Target, a DUF1905 domain-containing protein from an Acidimicrobiia bacterium: MTDRDGGAGYSFSGRLFQTETEAAWVFVGLPAEAADEIAEATTPGRGFGSIRVTARIGSTEWQTSLFPSREFGTYLLPIKRAVRERERIDTGESADVWICLIEQ
Binder, the starting nanobody and first reference: QVQLQESGGGLVQAGGSLRLSCAASGSPIEDNIFTWYRQAPGKQREWVATMFSQSDAEYASSVEGRFTLSRDNAKNTVYLQMNSLKPEDTAVYYCNLFSGVTAYWGQGTQVTVSS

Modelled complex:
């Protein structure tokens, strides 16, 4: 995918895991290096808000947000059901993920 | 302090429509995951729909195609448009805001669908 919005791209491999929230959302955590770069590339400001990104796994690309997590010490990327079904991945498996910041 | 205020519930005939609102204060809606849940008397709370971001939403199979999420960032408000309502949709509807660390809940708004 050509980056037409001028955002920073980062690729990593991450394991899908499920939270204990009522919705039981599935996430991957960013590696520390990617999290540090994203934190530096965004305005640290008055709080820890979500960071808007384009994400890609395999052939599926979608726009979503990274959410900071004190518990995991990094940003979490939600991997919604539609993406998991299309790419045939599930909790416990690893995926190659590409993300790119979009205008905040 | 983040606070959520739901509105738009009421009594409607089967086949009708309602639009629920969840107005947030204390945090921009675009920085949060918003979820609607519902709870009928004597039943467990049920997930209805989640807005992960501006263009990223999912719906429970029981409401997909009938319910639509949207938002108005200027009013800091998320909406749930509920069409083709059925008696089975009768419940108290709660909005939930998740900021990656803390979940906040609204007070709930009653939706009653008569046959």
């Amino acid at each position: 995918m050509t980056d037409r919005d001028g955002g920073a791209g980062y690729s990593f491999s991450g394991r899908l895991f499920q939270t204990e929230t009522e919705a039981a959302w599935v996430f991957v955590g960013l590696p520390a290096e990617a999290a540090d770069e994203i934190a530096e590339a965004t305005t640290p400001g008055r709080g820890f808000g979500s960071i808007r990104v384009t994400a890609r796994i395999g052939s599926t690309e979608w726009q979503t947000s990274l959410f900071p997590s004190r518990e995991f010490g990094t940003y979490l990327l939600p991997i919604k059901r539609a993406v998991r079904e299309r790419e045939r991945i599930d909790t416990g498996e690893s995926a190659d993920v590409w993300i790119c910041l979009i205008e905040q | 302090q983040v606070q959520l205020q739901e509105s738009g519930g009421g009594l409607v005939q089967a086949g009708g429509s309602l639009r629920l609102s969840c107005a947030a204060s204390g945090s921009p809606i675009e920085d949060n995951i918003f979820t609607w849940y519902r709870q009928a008397p004597g039943k467990q709370r049920e997930w209805v729909a989640t807005m992960f971001s501006q263009s990223d939403a999912e719906y429970a199979s029981s409401v997909e195609g009938r319910f639509t999420l949207s938002r108005d960032n200027a009013k800091n408000t998320v909406y749930l448009q509920m069409n083709s309502l059925k008696p089975e949709d009768t419940a108290v509807y709660y909005c939930n805001l998740f900021s990656g660390v803390t979940a906040y809940w609204g007070q709930g708004t009653q939706v009653t669908v008569s046959s």

Residues are numbered sequentially along each chain as shown. Every structure and every verdict here is inferred by computation; nobody has measured binding for any of these designs.

The binder meets the target with all three of its loops. In CDR1, Ile33 rests on the target's Trp25 and Phe67, while Asp31 hydrogen-bonds through its backbone to the target's Ser50. In CDR2, Thr50 and Phe52 also lie against Trp25, Phe52 reaches Pro78, and Ser53 and Ser55 meet Thr64 and Gln63. Asp56 forms a salt bridge with the target's Lys80, and Glu58 reaches the backbone of Arg81 and Ala82. In CDR3, Phe98 adds another ring against Trp25. The target therefore offers a greasy, aromatic patch edged by polar and positively charged groups. Each design below alters the current reference, which changes only when a design is predicted to bind better.

Is the Glu30Gln, Ser53Gln version a better binder than the reference? Glu30, in CDR1, only grazes the target's Ser50; Ser53, in CDR2, sits against Thr64. No, the two are predicted to be on par, and the reference stays. Gln53 now lies against Ser65 and Phe67, but Phe52 loses Pro78 and Asp56 loses its contact with Thr64. The likely reading is that gains and losses roughly cancel.

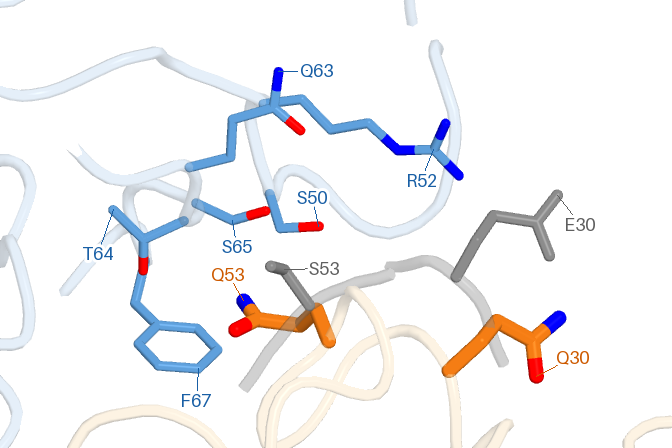
Close-up of Ser53Gln and Glu30Gln near the target's Ser50, Thr64, Ser65 and Phe67, with the old side chains gray, the new ones orange and the target's residues blue. Each close-up shows one of several predicted models, with close polar atoms joined by dashes; the discussion ignores those that don't recur across predictions.

For binding to the target, is the Thr50Met, Gly100Gln variant an upgrade or a downgrade? Thr50, in CDR2, packs against Trp25; Gly100, in CDR3, comes lightly near Pro68 and Ser69. A downgrade, by prediction, so the reference stays. The model places neither new side chain reliably, so no contacts can be read. Both new residues are bulkier, and crowding is a possible cause, but the pair cannot be separated.

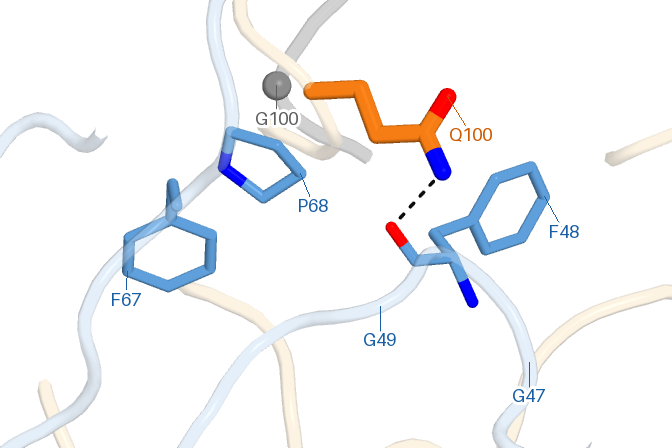
Close-up of Gly100Gln, with the target's Gly49, Phe67 and Pro68 among the residues drawn.

Does Asp31Tyr with Phe98Leu turn this binder into a better or a worse one? Asp31 holds Ser50 through its backbone, and Phe98 stacks its bulk on Trp25. A worse binder, the model expects, and the reference is kept. The new pose is too uncertain to give contacts. Leucine does remove an aromatic ring that faced Trp25, which may contribute, though the tyrosine could equally be at fault.

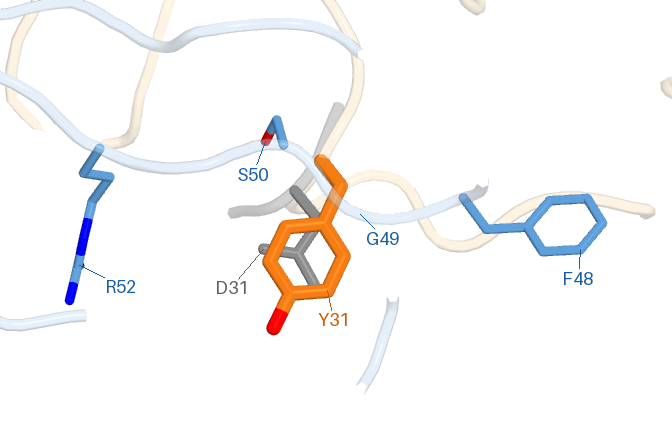
Close-up of Asp31Tyr, with the target's Phe48, Gly49, Ser50 and Arg52.

Is this binder worse after Thr35Ile and Glu58Leu than the reference is? Thr35 lies lightly near Trp25. Glu58, at the end of CDR2, packs on Lys80 and Arg81, and its side chain hydrogen-bonds to the backbone of Arg81 and Ala82. Yes, it is predicted to bind far worse, and it is dropped. No trustworthy pose emerges. Leucine has neither the charge nor the hydrogen-bonding ability of glutamate, a probable part of the loss, although Thr35Ile came with it.

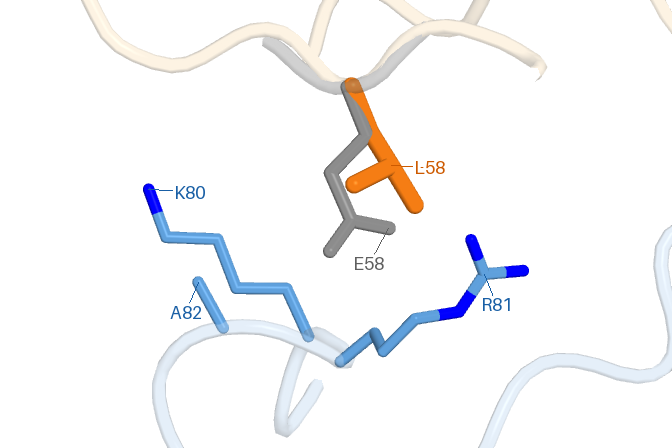
Close-up of Glu58Leu, laid onto the earlier design's pose, with the target's Lys80, Arg81 and Ala82.

Compare the Phe52Tyr, Gly100Ser variant with the reference: which binds the target more tightly? Phe52 covers Trp25 and Pro78; Gly100 still has only light contact with Pro68 and Ser69. Neither; they look equivalent in the prediction, and the reference stays. Tyr52 keeps both of its predecessor's contacts and adds Lys80, while Ser100 still makes only light contact. Keeping an aromatic ring at position 52 probably explains why little changes.

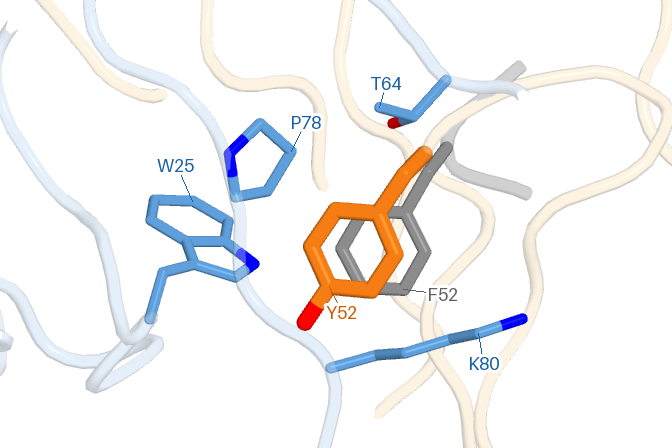
Close-up of Phe52Tyr, with the target's Trp25, Thr64, Pro78 and Lys80.

Is the Gly100Asp variant better, worse, or the same as the reference for binding the target? This is a single substitution in CDR3, where glycine has no side chain to offer Ser69. Better, and by a large predicted margin: Asp100 is carried forward in a new reference. Its side chain hydrogen-bonds to Ser69 and to the backbone of Arg70 and Glu71, and neighbouring Val101 now packs on Phe72. An acidic, hydrogen-bonding group seems to suit this polar stretch.

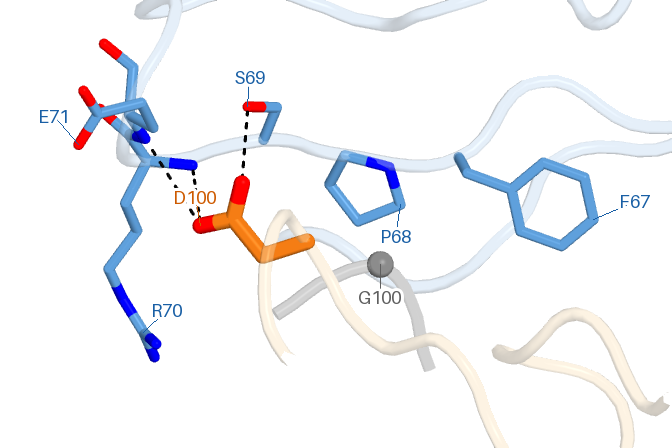
Close-up of Gly100Asp, with the target's Ser69, Arg70 and Glu71 among the residues drawn.

With Asp100 in place, does adding Gln54Glu and Ala57Leu give a better binder than the reference? Both positions are in CDR2; Gln54 has no steady contact with the target, and Ala57 only skims Lys80. Yes, it is predicted to be the better binder, and both substitutions are carried forward. Yet Glu54 still touches nothing steadily, and Leu57 stays at the fringe of Lys80. The contacts do not explain the gain, nor show which substitution matters.

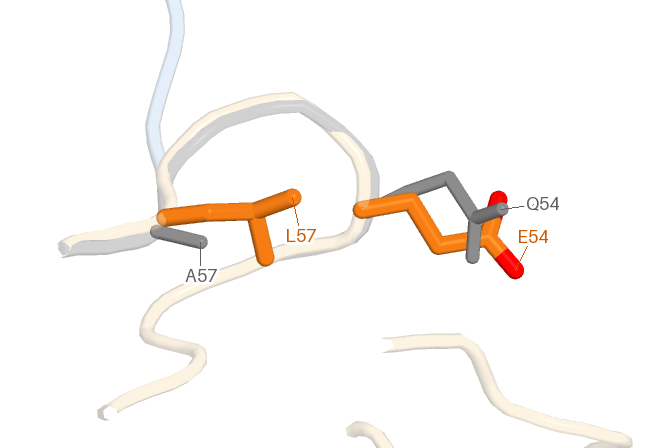
Close-up of Ala57Leu and Gln54Glu, with no target residue close enough to be drawn.

Is the Ser55Lys, Asp100Gly variant an upgrade or a downgrade? Ser55 lies lightly beside Gln63, and Asp100 holds Ser69 and the backbone of Arg70 and Glu71. A downgrade, and a large one by prediction; the reference stays. Gly100 gives up those hydrogen bonds, while Lys55 brings a positive charge close to the target's Arg52. Both changes plausibly hurt, in proportions this design cannot settle.

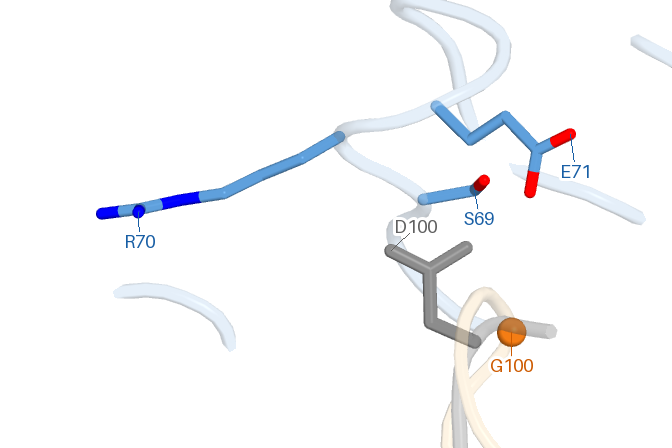
Close-up of Asp100Gly, with the target's Ser69, Arg70 and Glu71.

What does Ala103Glu do: make a better binder or a worse one? Ala103, late in CDR3, is only loosely near Thr21 and Ala23. A much worse binder, according to the model, so the reference stays. This is puzzling, because Glu103 gains contacts with Thr21 and Glu22 and hydrogen-bonds to the backbone of Glu22 and Ala23. The whole pose shifts, however, and Glu58 loses Arg81. The local contacts alone do not account for so large a drop.

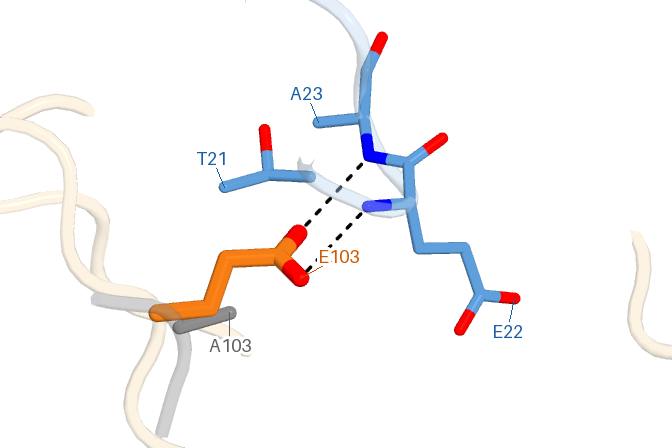
Close-up of Ala103Glu, with the target's Thr21, Glu22 and Ala23.

Does the binder become worse than the reference after Phe52Asn and Ser53Thr? Phe52 now covers Trp25, Pro78 and Lys80, and Ser53 packs on Thr64. Yes, it is predicted to bind far worse, and is set aside. Asn52 still reaches Trp25 and Pro78 but loses Lys80, and Thr53 leaves Thr64 for a light touch on Arg52 and Ser65. A small polar side chain is probably a poor match for the greasy surface under position 52, though Thr53 may share the blame.

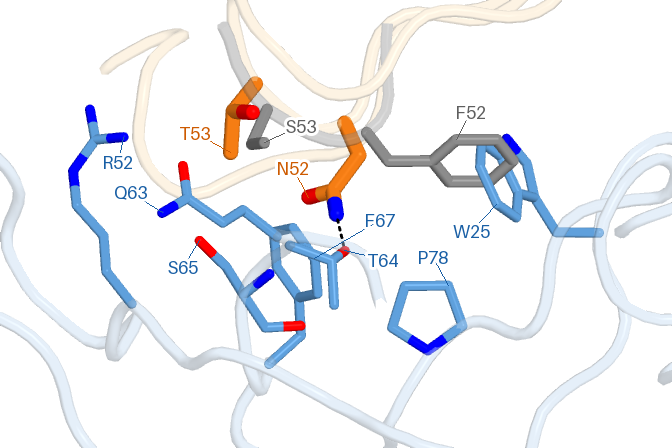
Close-up of Phe52Asn and Ser53Thr, with the target's Trp25, Thr64, Phe67 and Pro78 among the residues drawn.

Which is the tighter binder, the Asn96Leu, Phe98Lys variant or the reference? Asn96 is only near Ala23, whereas Phe98 packs among Thr19, Thr21, Trp25 and Phe27. The reference, by prediction, so it stays. Leu96 does gain Ala23 and Trp25, but Lys98 loses Thr21. Placing a charged chain where an aromatic one lay between Trp25 and Phe27 is the likelier cost, though the two substitutions were not tested apart.

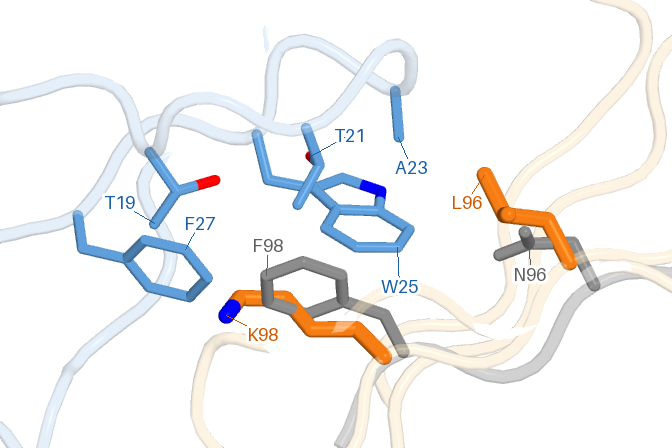
Close-up of Phe98Lys and Asn96Leu, with the target's Thr19, Thr21, Trp25 and Phe27 among the residues drawn.

Would Asp31Thr with Asn32Ile be better, worse, or the same as the reference? In the reference, Asp31 packs on Gly49 and its side chain hydrogen-bonds to Ser50, including its backbone; Asn32 only brushes Phe67. Worse, by a wide predicted margin, and not kept. Thr31 retains just a backbone-to-backbone bond with Phe48, and Ile32 packs on Phe48. Losing the acidic side chain's hold on Ser50 is a reasonable suspect, but Glu58 also loses Arg81, and Ile32 cannot be cleared.

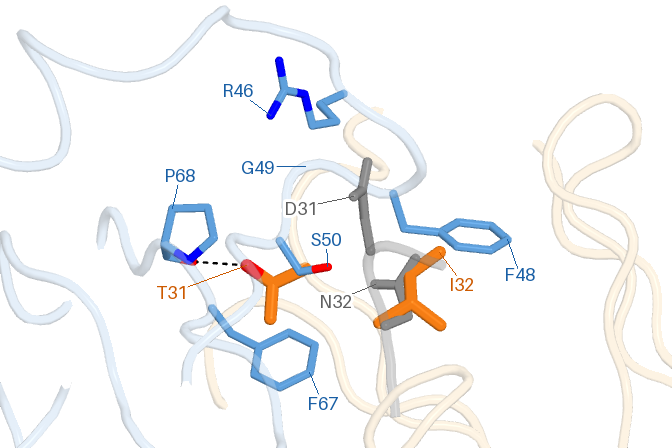
Close-up of Asp31Thr and Asn32Ile, with the target's Phe48, Gly49 and Ser50 among the residues drawn.

Is the version with Phe52Ile alone a better binder than the reference? Phe52 is again the residue covering Trp25, Pro78 and Lys80. No, the prediction puts them on par, and Phe52 remains in the reference. Ile52 keeps all three contacts and adds Phe67, while Ser53 loses Thr64 and Glu58 loses Arg81. Position 52 apparently needs a greasy side chain more than it needs a ring.

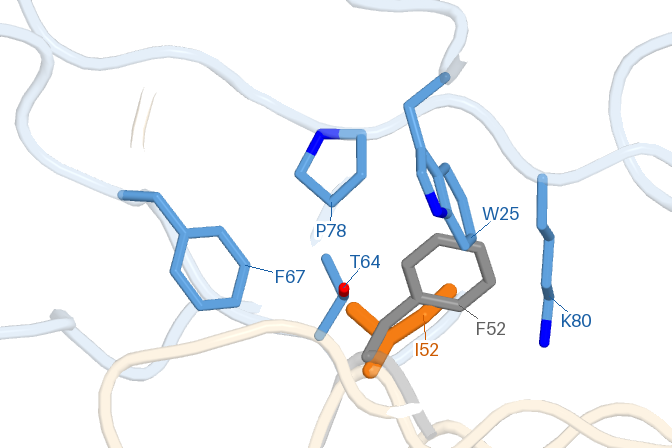
Close-up of Phe52Ile, with the target's Trp25, Phe67, Pro78 and Lys80 among the residues drawn.

Now Phe52Ile is paired with Ser55Pro: upgrade or downgrade? Phe52 has the contacts just described, and Ser55 lies lightly beside Gln63. An upgrade, by prediction, and both substitutions are carried forward. Ile52 again holds Trp25, Pro78 and Lys80; Pro55 packs on Arg52 and Gln63, and Ser53 gains a hydrogen bond to Ser65. Since Phe52Ile alone changes little, the gain probably depends on Pro55, whose larger, uncharged side chain fills more of the surface there.

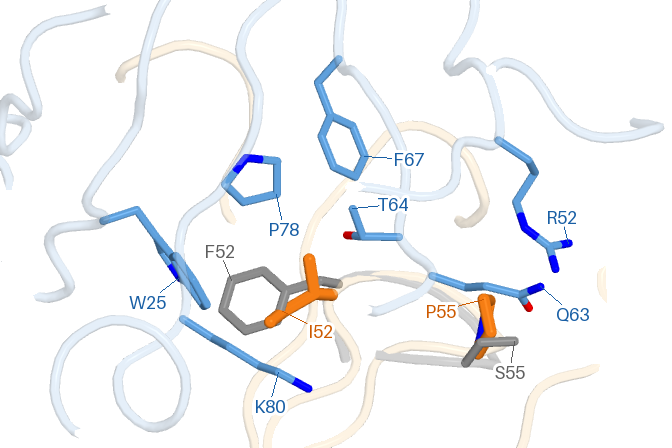
Close-up of Phe52Ile and Ser55Pro, with the target's Trp25, Arg52, Gln63 and Pro78 among the residues drawn.

In this new reference, does Ala103Glu make the binder better or worse? Ala103 is still only loosely near Thr21 and Ala23. Neither; it is predicted to stay comparable, and Ala103 is kept. Glu103 makes the same contacts with Thr21, Glu22 and Ala23 as before, now without the large penalty. Its negative charge sits close to that of Glu22, which may offset the new hydrogen bonds. Why the earlier background suffered so much more remains unexplained.

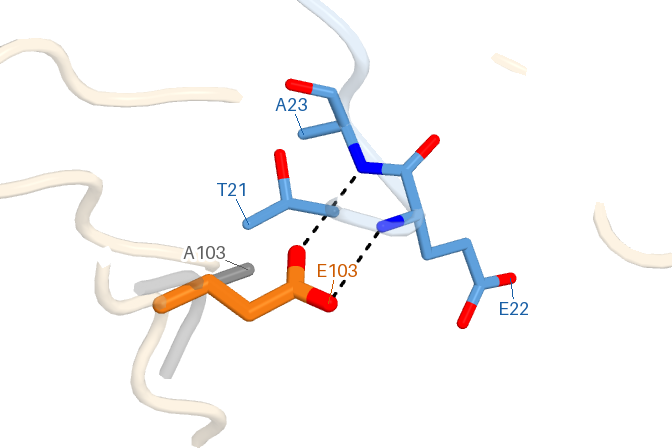
Close-up of Ala103Glu in the newer reference, with the target's Thr21, Glu22 and Ala23.

Is the binder worse than the reference after Val101Ile and Ala103Glu together? Val101 packs on Glu71 and Phe72, and Ala103 is as before. No, it is predicted to bind about the same, and the reference stands. Ile101 keeps both of valine's contacts, and Glu103 repeats its own. One greasy side chain replaces a similar one, so a small effect is unsurprising.

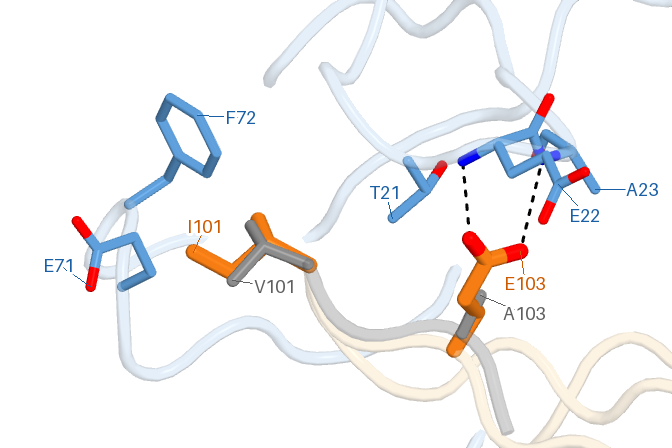
Close-up of Val101Ile and Ala103Glu, with the target's Glu22, Ala23, Glu71 and Phe72 among the residues drawn.

The best design overall is therefore the reference carrying Phe52Ile, Gln54Glu, Ser55Pro, Ala57Leu and Gly100Asp, predicted to bind far better than the starting nanobody: QVQLQESGGGLVQAGGSLRLSCAASGSPIEDNIFTWYRQAPGKQREWVATMISEPDLEYASSVEGRFTLSRDNAKNTVYLQMNSLKPEDTAVYYCNLFSDVTAYWGQGTQVTVSS

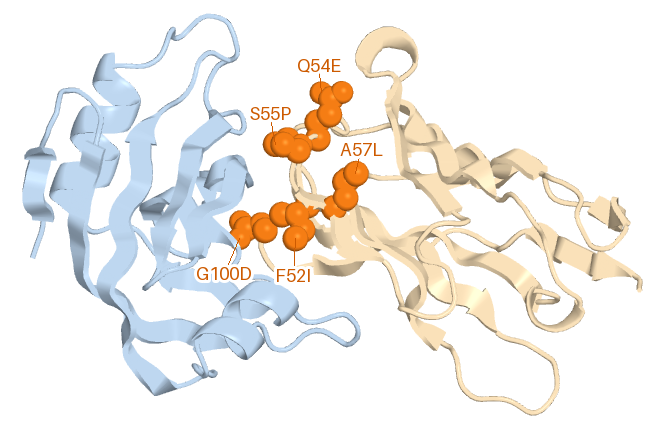
The whole final complex, with the target pale blue, the binder pale orange and the side chains that differ from the start shown as orange spheres.

What does this target want from a binder? The predictions favor an acidic side chain at position 100, where aspartate alone brings a large gain by reaching Ser69 and the backbone of Arg70 and Glu71. They favor a greasy side chain at 52 over Trp25 and Pro78: phenylalanine and isoleucine are equivalent, tyrosine looks tolerated, and asparagine appears in a much weaker pair. At 55, proline seems to help, while lysine near Arg52 is best avoided, though it was tried only alongside the loss of Asp100.

Three original residues look worth keeping, though each was changed only in pairs: Asp31 for Ser50, Glu58 for Lys80 and the backbone beyond it, and Phe98 for the aromatic patch. Glu54 and Leu57 are favored together, for reasons the contacts do not show. Position 101 accepts valine or isoleucine, and glutamate at 103 offers no predicted benefit and some risk. In short, the predictions favor grease over Trp25, acids at the polar and positive edges, and no added positive charge beside Arg52.